Researcher: The target is the phenylacetic acid degradation protein PaaD from Pseudomonadota, or possibly one domain of it: MLSGDKASAALGMELQNVGAGTATLSMLVRRDMVNGHNIAHGGMVFSLADTAFACACNSHNVVNVAQSCHINFTRPALLGDVLTAKAVEVTRGRRSGVYDVRVENQDGKLVALFRGQCANLNENIVET

The starting binder is a 63-residue minibinder: SNMTKFQKFLIEFFSDLTKAIENNGSAEELIKKFKFKDKEQLFEYAKFFGPVFYIRLRKYFGQ

Predicted structure:
Amino acid sequence: MLSGDKASAALGMELQNVGAGTATLSMLVRRDMVNGHNIAHGGMVFSLADTAFACACNSHNVVNVAQSCHINFTRPALLGDVLTAKAVEVTRGRRSGVYDVRVENQDGKLVALFRGQCANLNENIVET
Amino acid sequence: SNMTKFQKFLIEFFSDLTKAIENNGSAEELIKKFKFKDKEQLFEYAKFFGPVFYIRLRKYFGQ
Repeated sequence: MLSGDKASAALGMELQNVGAGTATLSMLVRRDMVNGHNIAHGGMVFSLADTAFACACNSHNVVNVAQSCHINFTRPALLGDVLTAKAVEVTRGRRSGVYDVRVENQDGKLVALFRGQCANLNENIVET
Repeated sequence: SNMTKFQKFLIEFFSDLTKAIENNGSAEELIKKFKFKDKEQLFEYAKFFGPVFYIRLRKYFGQ
């Protein structure tokens, strides 16, 4: 994270949908996200998946924090790709939940698989 | 099958946050639009989007 870095601070993500335990985000792979071989840094793909995970686990208007996560990179993301991260709730208990995130490119090819576990803090995010 | 009020808020808030960052905008417009009490309440609501997005947002808006 760099102070004063304007355009890259936004990460180029769009939240397309949020449901009960679900979220869909997209991200255009920009030149500032890739190495010299036009392959996106793994951290950028992780950031997309992690944001989708967070949106999904917090979709019930209860504050959650990540306890653990694991990512497998199955295909390189390339400059100009439009990645779609789809998070779905696998299970949700009183104290924790498990969420799967699939990251696919514009051709429907799997780029990454992510599983996260969050812990429920028993606080509402939005005052009601 | 419509989204809940909370879910609609999240999509709109995420979109406006990203637009403000992309366009060198300030937090004041967002605070007014979403009727937050102050910048800290804006940051509290942004926690919904996870730590990566939250940290970048705080750095951008003056933290």

Where does it sit?

Modeller: Its first helix lies along the target's strand from Glu14 to Gly19. Its third helix meets target Cys55, Asn58, Ile125 and Val126, and its fourth reaches target Ala9. Every structure here is computed, and every verdict on binding comes from a prediction rather than a measurement. Each design is compared with the parent sequence, the best one so far.

Researcher: What happens with binder phenylalanine 6 to leucine and isoleucine 21 to arginine?

Modeller: Predicted affinity falls. Both are in the first helix. Phe6 rests against target Ser59, Asn61 and Val126, and the smaller leucine loses Ser59. Arg21 trades target Ala9 and Ala10 for Leu11, bringing a charge to a nonpolar patch. Either substitution could be responsible.

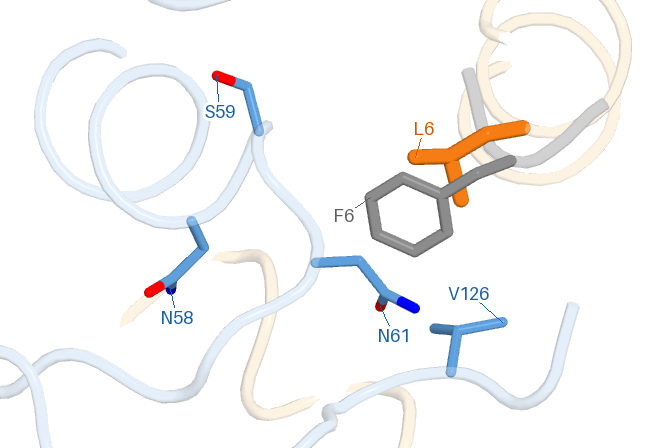
Phenylalanine 6 to leucine near target Ser59, Asn61 and Val126, with the old side chain gray, the new one orange and target residues blue. Here and below, any dashes link polar atoms that lie close in one sampled model; a bond that most other predictions lack is treated as absent in the text.

Researcher: And phenylalanine 48 to methionine, glycine 50 to glutamate and valine 52 to asparagine?

Modeller: The design ranks far lower, with no reliable placement on the target. In the parent sequence, Phe48 lies against target Asn58 and Ile125, while Gly50, in the following loop, grazes target Ala54. Losing the ring or crowding that loop with a charge might hurt, as might the polar Asn52.

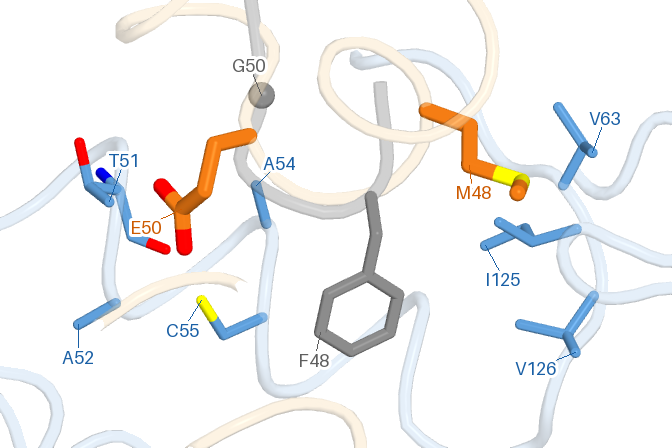
Phenylalanine 48 to methionine and glycine 50 to glutamate, laid onto the earlier pose near target Ala54, Cys55 and Ile125.

Researcher: What about phenylalanine 6 to tyrosine, phenylalanine 14 to leucine and asparagine 24 to histidine?

Modeller: This is predicted to bind much worse, and its position is uncertain. Phe14 normally spans target Met13, Glu14, Leu15 and Leu25, a pocket that leucine may underfill. Asn24 has no lasting contact to lose, so the aromatic positions are the likelier suspects.

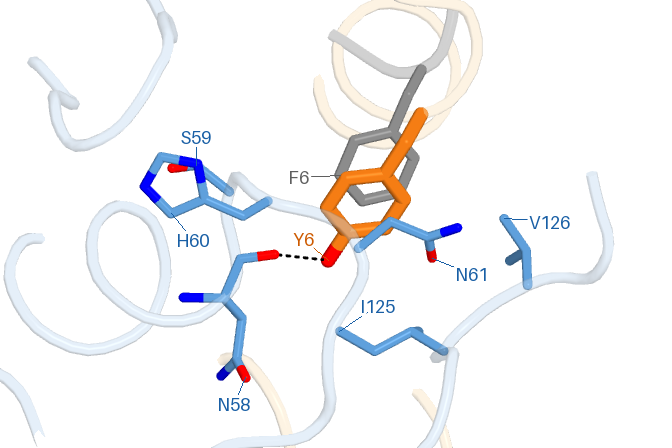
Phenylalanine 6 to tyrosine near target Ser59, Asn61 and Val126.

Researcher: Glutamate 44 to aspartate, with lysine 59 to arginine?

Modeller: The ranking holds about level. Both substitutions keep their charge, and neither position, in the third and fourth helices respectively, steadily touches the target before or after.

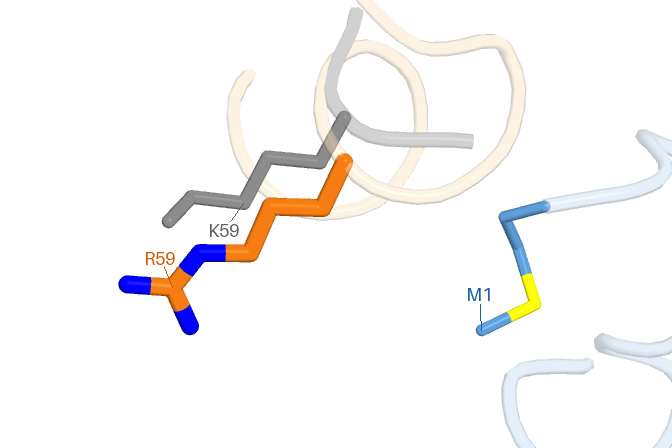
Lysine 59 to arginine, shown with target Met1.

Researcher: Phenylalanine 48 to tyrosine on its own?

Modeller: Predicted affinity is essentially unchanged. Tyrosine keeps the packing against target Asn58 and Ile125 and the backbone hydrogen bond to Asn58. The hydroxyl seems to be accommodated without adding anything.

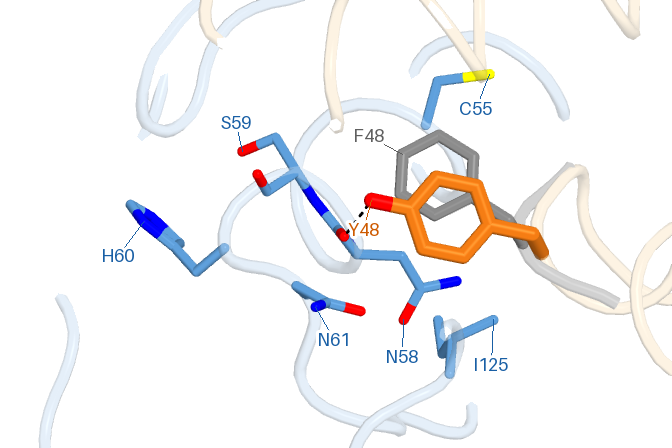
Phenylalanine 48 to tyrosine beside target Asn58 and Ile125.

Researcher: How does serine 15 to asparagine fare?

Modeller: Predicted affinity rises, and this becomes the parent sequence. Ser15, in the first helix, makes no consistent contact. Asparagine reaches target Glu14 and Leu15 and hydrogen-bonds to the Leu15 backbone. A strand edge offers unpaired backbone groups, and the longer amide probably suits them.

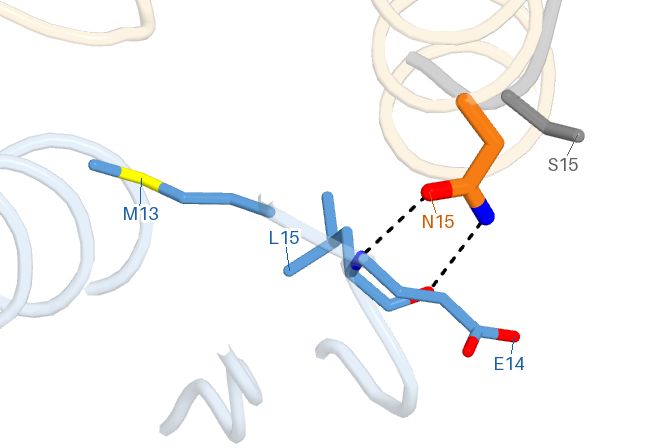
Serine 15 to asparagine beside target Met13, Glu14 and Leu15.

Researcher: Then asparagine 15 to isoleucine, threonine 18 to glutamine and valine 52 to leucine?

Modeller: That ranks far lower. Ile15 loses its hold on the target strand, and Gln18 gives up threonine's hydrogen bond to the backbone of target Met13. Leu52 adds target Phe46 to its contact with Ser47. The lost hydrogen bonds plausibly outweigh that packing, though the effects aren't separated.

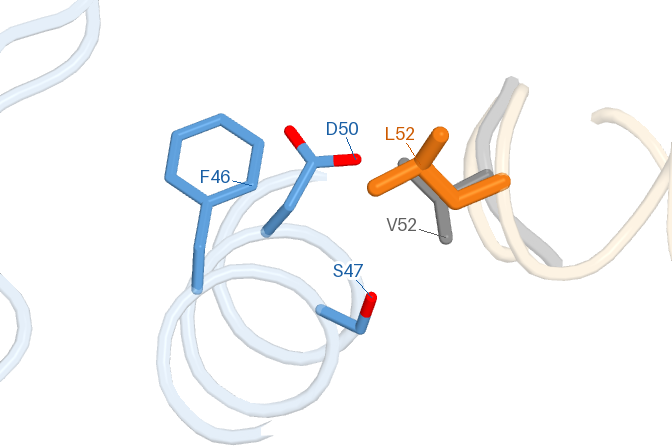
Valine 52 to leucine near target Phe46, Ser47 and Asp50.

Researcher: Proline 51 to glycine?

Modeller: It makes little difference to the ranking. Pro51, at the start of the fourth helix, only brushes target Asp50, and glycine loses that touch. Binder Tyr45 gains packing and a hydrogen bond with target Ile125, without an evident net benefit.

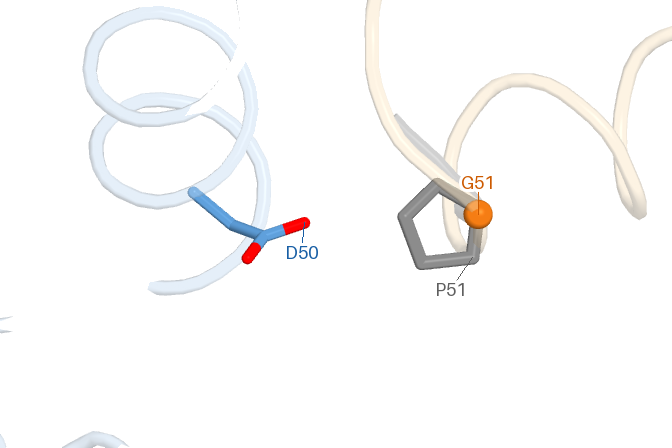
Proline 51 to glycine near target Asp50.

Researcher: What of phenylalanine 6 to tyrosine with isoleucine 21 to leucine?

Modeller: The pair is predicted to bind worse. Yet Tyr6 hydrogen-bonds to the backbone of target Asn58 and extends its packing to Asn58, Ile125 and Val126. Leu21 settles against target Ala10, where isoleucine only skims Ala9. The contacts don't explain the drop.

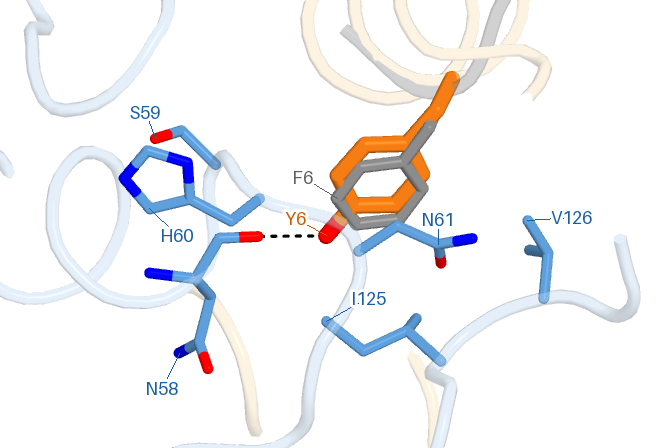
Phenylalanine 6 to tyrosine among target Asn58, Ser59, Asn61, Ile125 and Val126.

Researcher: Isoleucine 11 to leucine?

Modeller: Predicted affinity stays about the same. This first-helix position keeps target Leu15 and Asn17 and exchanges Val18 for Gln16, while binder Met3 picks up Val18. Either isomer appears to cover the strand adequately.

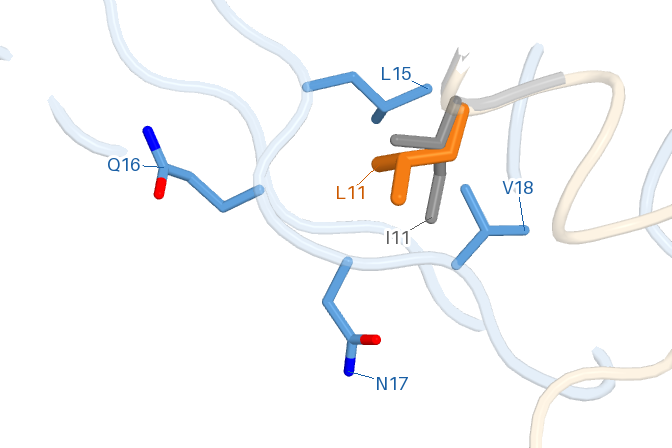
Isoleucine 11 to leucine along target Leu15 to Val18.

Researcher: Now phenylalanine 6 to histidine, glutamine 7 to threonine and phenylalanine 14 to isoleucine?

Modeller: Predicted affinity falls sharply, and no dependable pose emerges. In the parent sequence, Gln7 hydrogen-bonds to the backbones of target Gly19 and Ser59, a span threonine is probably too short for. Both flanking phenyl rings go too, so no single substitution can be blamed.

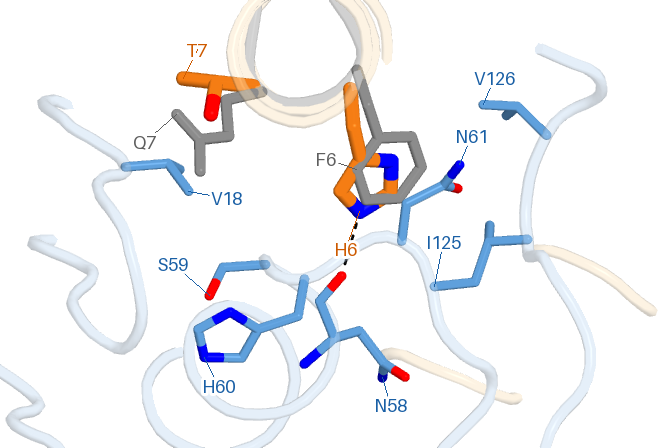
Phenylalanine 6 to histidine and glutamine 7 to threonine near target Val18, Ser59 and Asn61.

Researcher: Phenylalanine 48 to tyrosine together with phenylalanine 61 to tyrosine?

Modeller: The design ranks about even with the parent sequence. Tyr48 keeps its contacts and adds target Val63. Position 61, near the end of the fourth helix, has no stable contact with either ring.

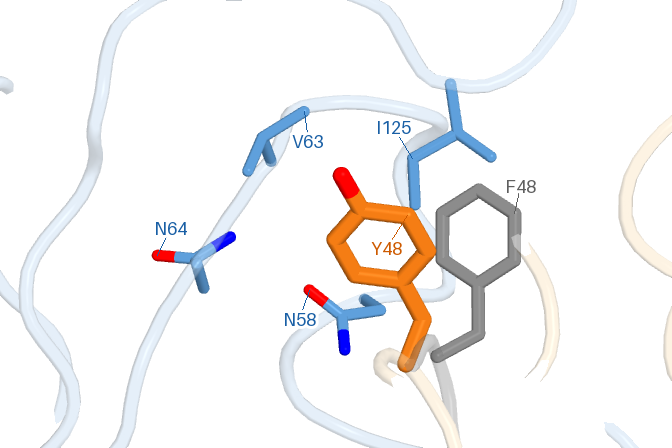
Phenylalanine 48 to tyrosine near target Asn58, Val63 and Ile125.

Researcher: And isoleucine 11 to leucine with tyrosine 60 to alanine?

Modeller: This ranks higher, and both substitutions enter the parent sequence. Leu11 lies on target Leu15 and Gln16, and binder Met3 again takes over target Val18. Leu11 alone is neutral, which points to Ala60 or the combination. Neither Tyr60 nor Ala60 holds a target contact here, so the reason is unclear.

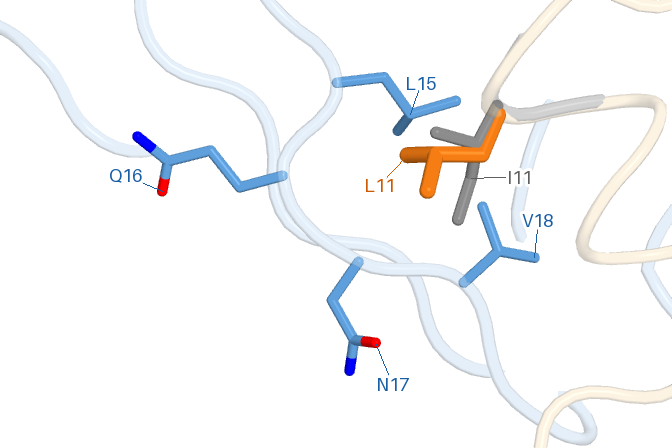
Isoleucine 11 to leucine beside target Leu15, Gln16, Asn17 and Val18.

Researcher: What about isoleucine 21 to methionine, glycine 25 to glutamate and phenylalanine 61 to tyrosine?

Modeller: The design is predicted to bind better, and all three carry forward. Where isoleucine barely meets target Ala10, Met21 packs against Ala9 and Ala10, and its backbone hydrogen-bonds to that of target Ala7. Target Lys6 now contacts binder Tyr61, Asn24 and Ala60, with the oppositely charged Glu25 just touching it. The binder seems to enclose this end of the target more fully, but the credit is shared.

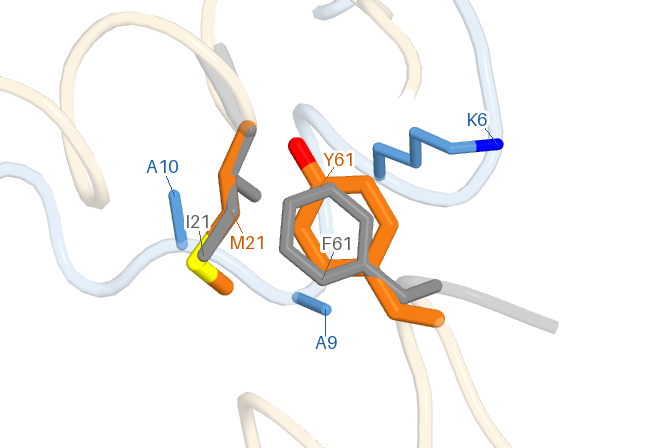
Isoleucine 21 to methionine and phenylalanine 61 to tyrosine near target Lys6, Ala9 and Ala10.

Researcher: Phenylalanine 6 to lysine, glutamate 22 to leucine and phenylalanine 49 to tyrosine?

Modeller: There is a large fall in predicted affinity, with no trustworthy docking. Lys6 puts a charge where a ring meets target Ile125 and Val126. Tyr49 adds a hydroxyl where phenylalanine rests on target Cys55. Either could be costly, while Glu22 has only glancing contacts to lose.

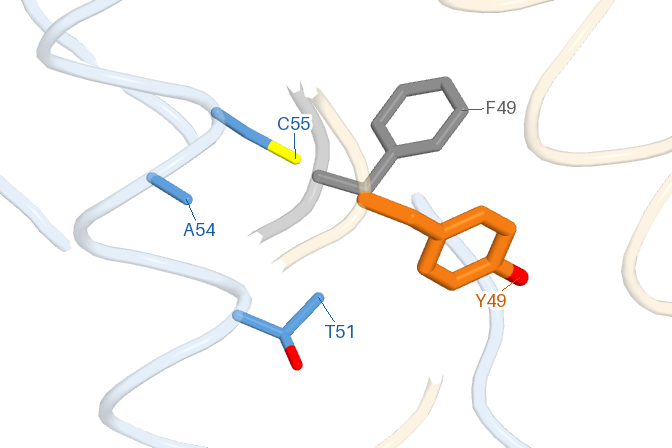
Phenylalanine 49 to tyrosine, laid onto the earlier pose near target Thr51, Ala54 and Cys55.

Researcher: Phenylalanine 48 to tyrosine with isoleucine 55 to phenylalanine?

Modeller: The ranking hardly moves. Tyr48 keeps the same hold on target Asn58, Val63 and Ile125, and position 55, in the fourth helix, engages the target with neither side chain.

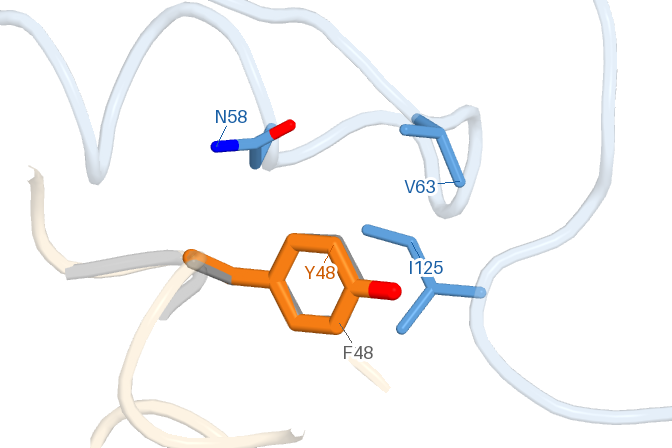
Phenylalanine 48 to tyrosine against target Asn58, Val63 and Ile125.

Researcher: Glutamine 7 to serine and leucine 11 to threonine?

Modeller: These are predicted to bind far worse. Ser7 hydrogen-bonds to the backbone of target Val18 but loses glutamine's bonds to Gly19 and Ser59. Thr11 keeps target Leu15 and loses Asn17. Shortening both side chains probably weakens the fit along the strand.

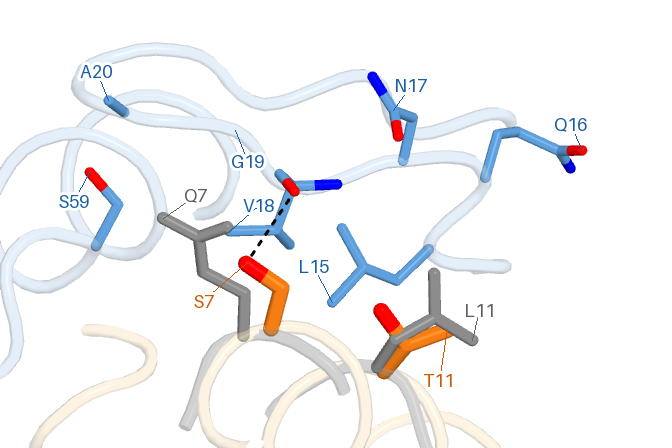
Glutamine 7 to serine and leucine 11 to threonine near target Leu15 to Gly19 and Ser59.

Researcher: Which design is best overall?

Modeller: The one carrying Leu11, Asn15, Met21, Glu25, Ala60 and Tyr61. It ranks far higher than the start, and its interface is predicted with confidence: SNMTKFQKFLLEFFNDLTKAMENNESAEELIKKFKFKDKEQLFEYAKFFGPVFYIRLRKAYGQ

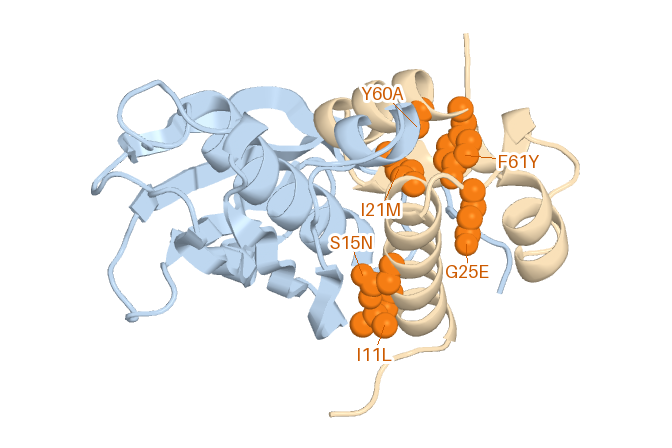
The final complex, with the target pale blue, the binder pale orange and side chains that differ from the start as orange spheres.

Researcher: So what does this target want from a binder?

Modeller: The predictions favor a helix that combines nonpolar packing with hydrogen bonds to the target's backbone. That means phenylalanine at binder positions 6 and 14, leucine or isoleucine at 11, and the amides Gln7 and Asn15, the latter being the one gain traced to a single substitution. The third helix supplies Tyr45 against target Ile125 and Val126, Phe49 against target Cys55, and either phenylalanine or tyrosine at 48. Met21, Glu25, Ala60 and Tyr61 are favored as a group around target Lys6 to Ala10.

Avoid replacing Phe6 or Phe14, shortening Gln7, or removing the hydrogen bonds at 15 and 18, though these warnings all come from combined substitutions. Extra contacts alone do not guarantee higher predicted affinity.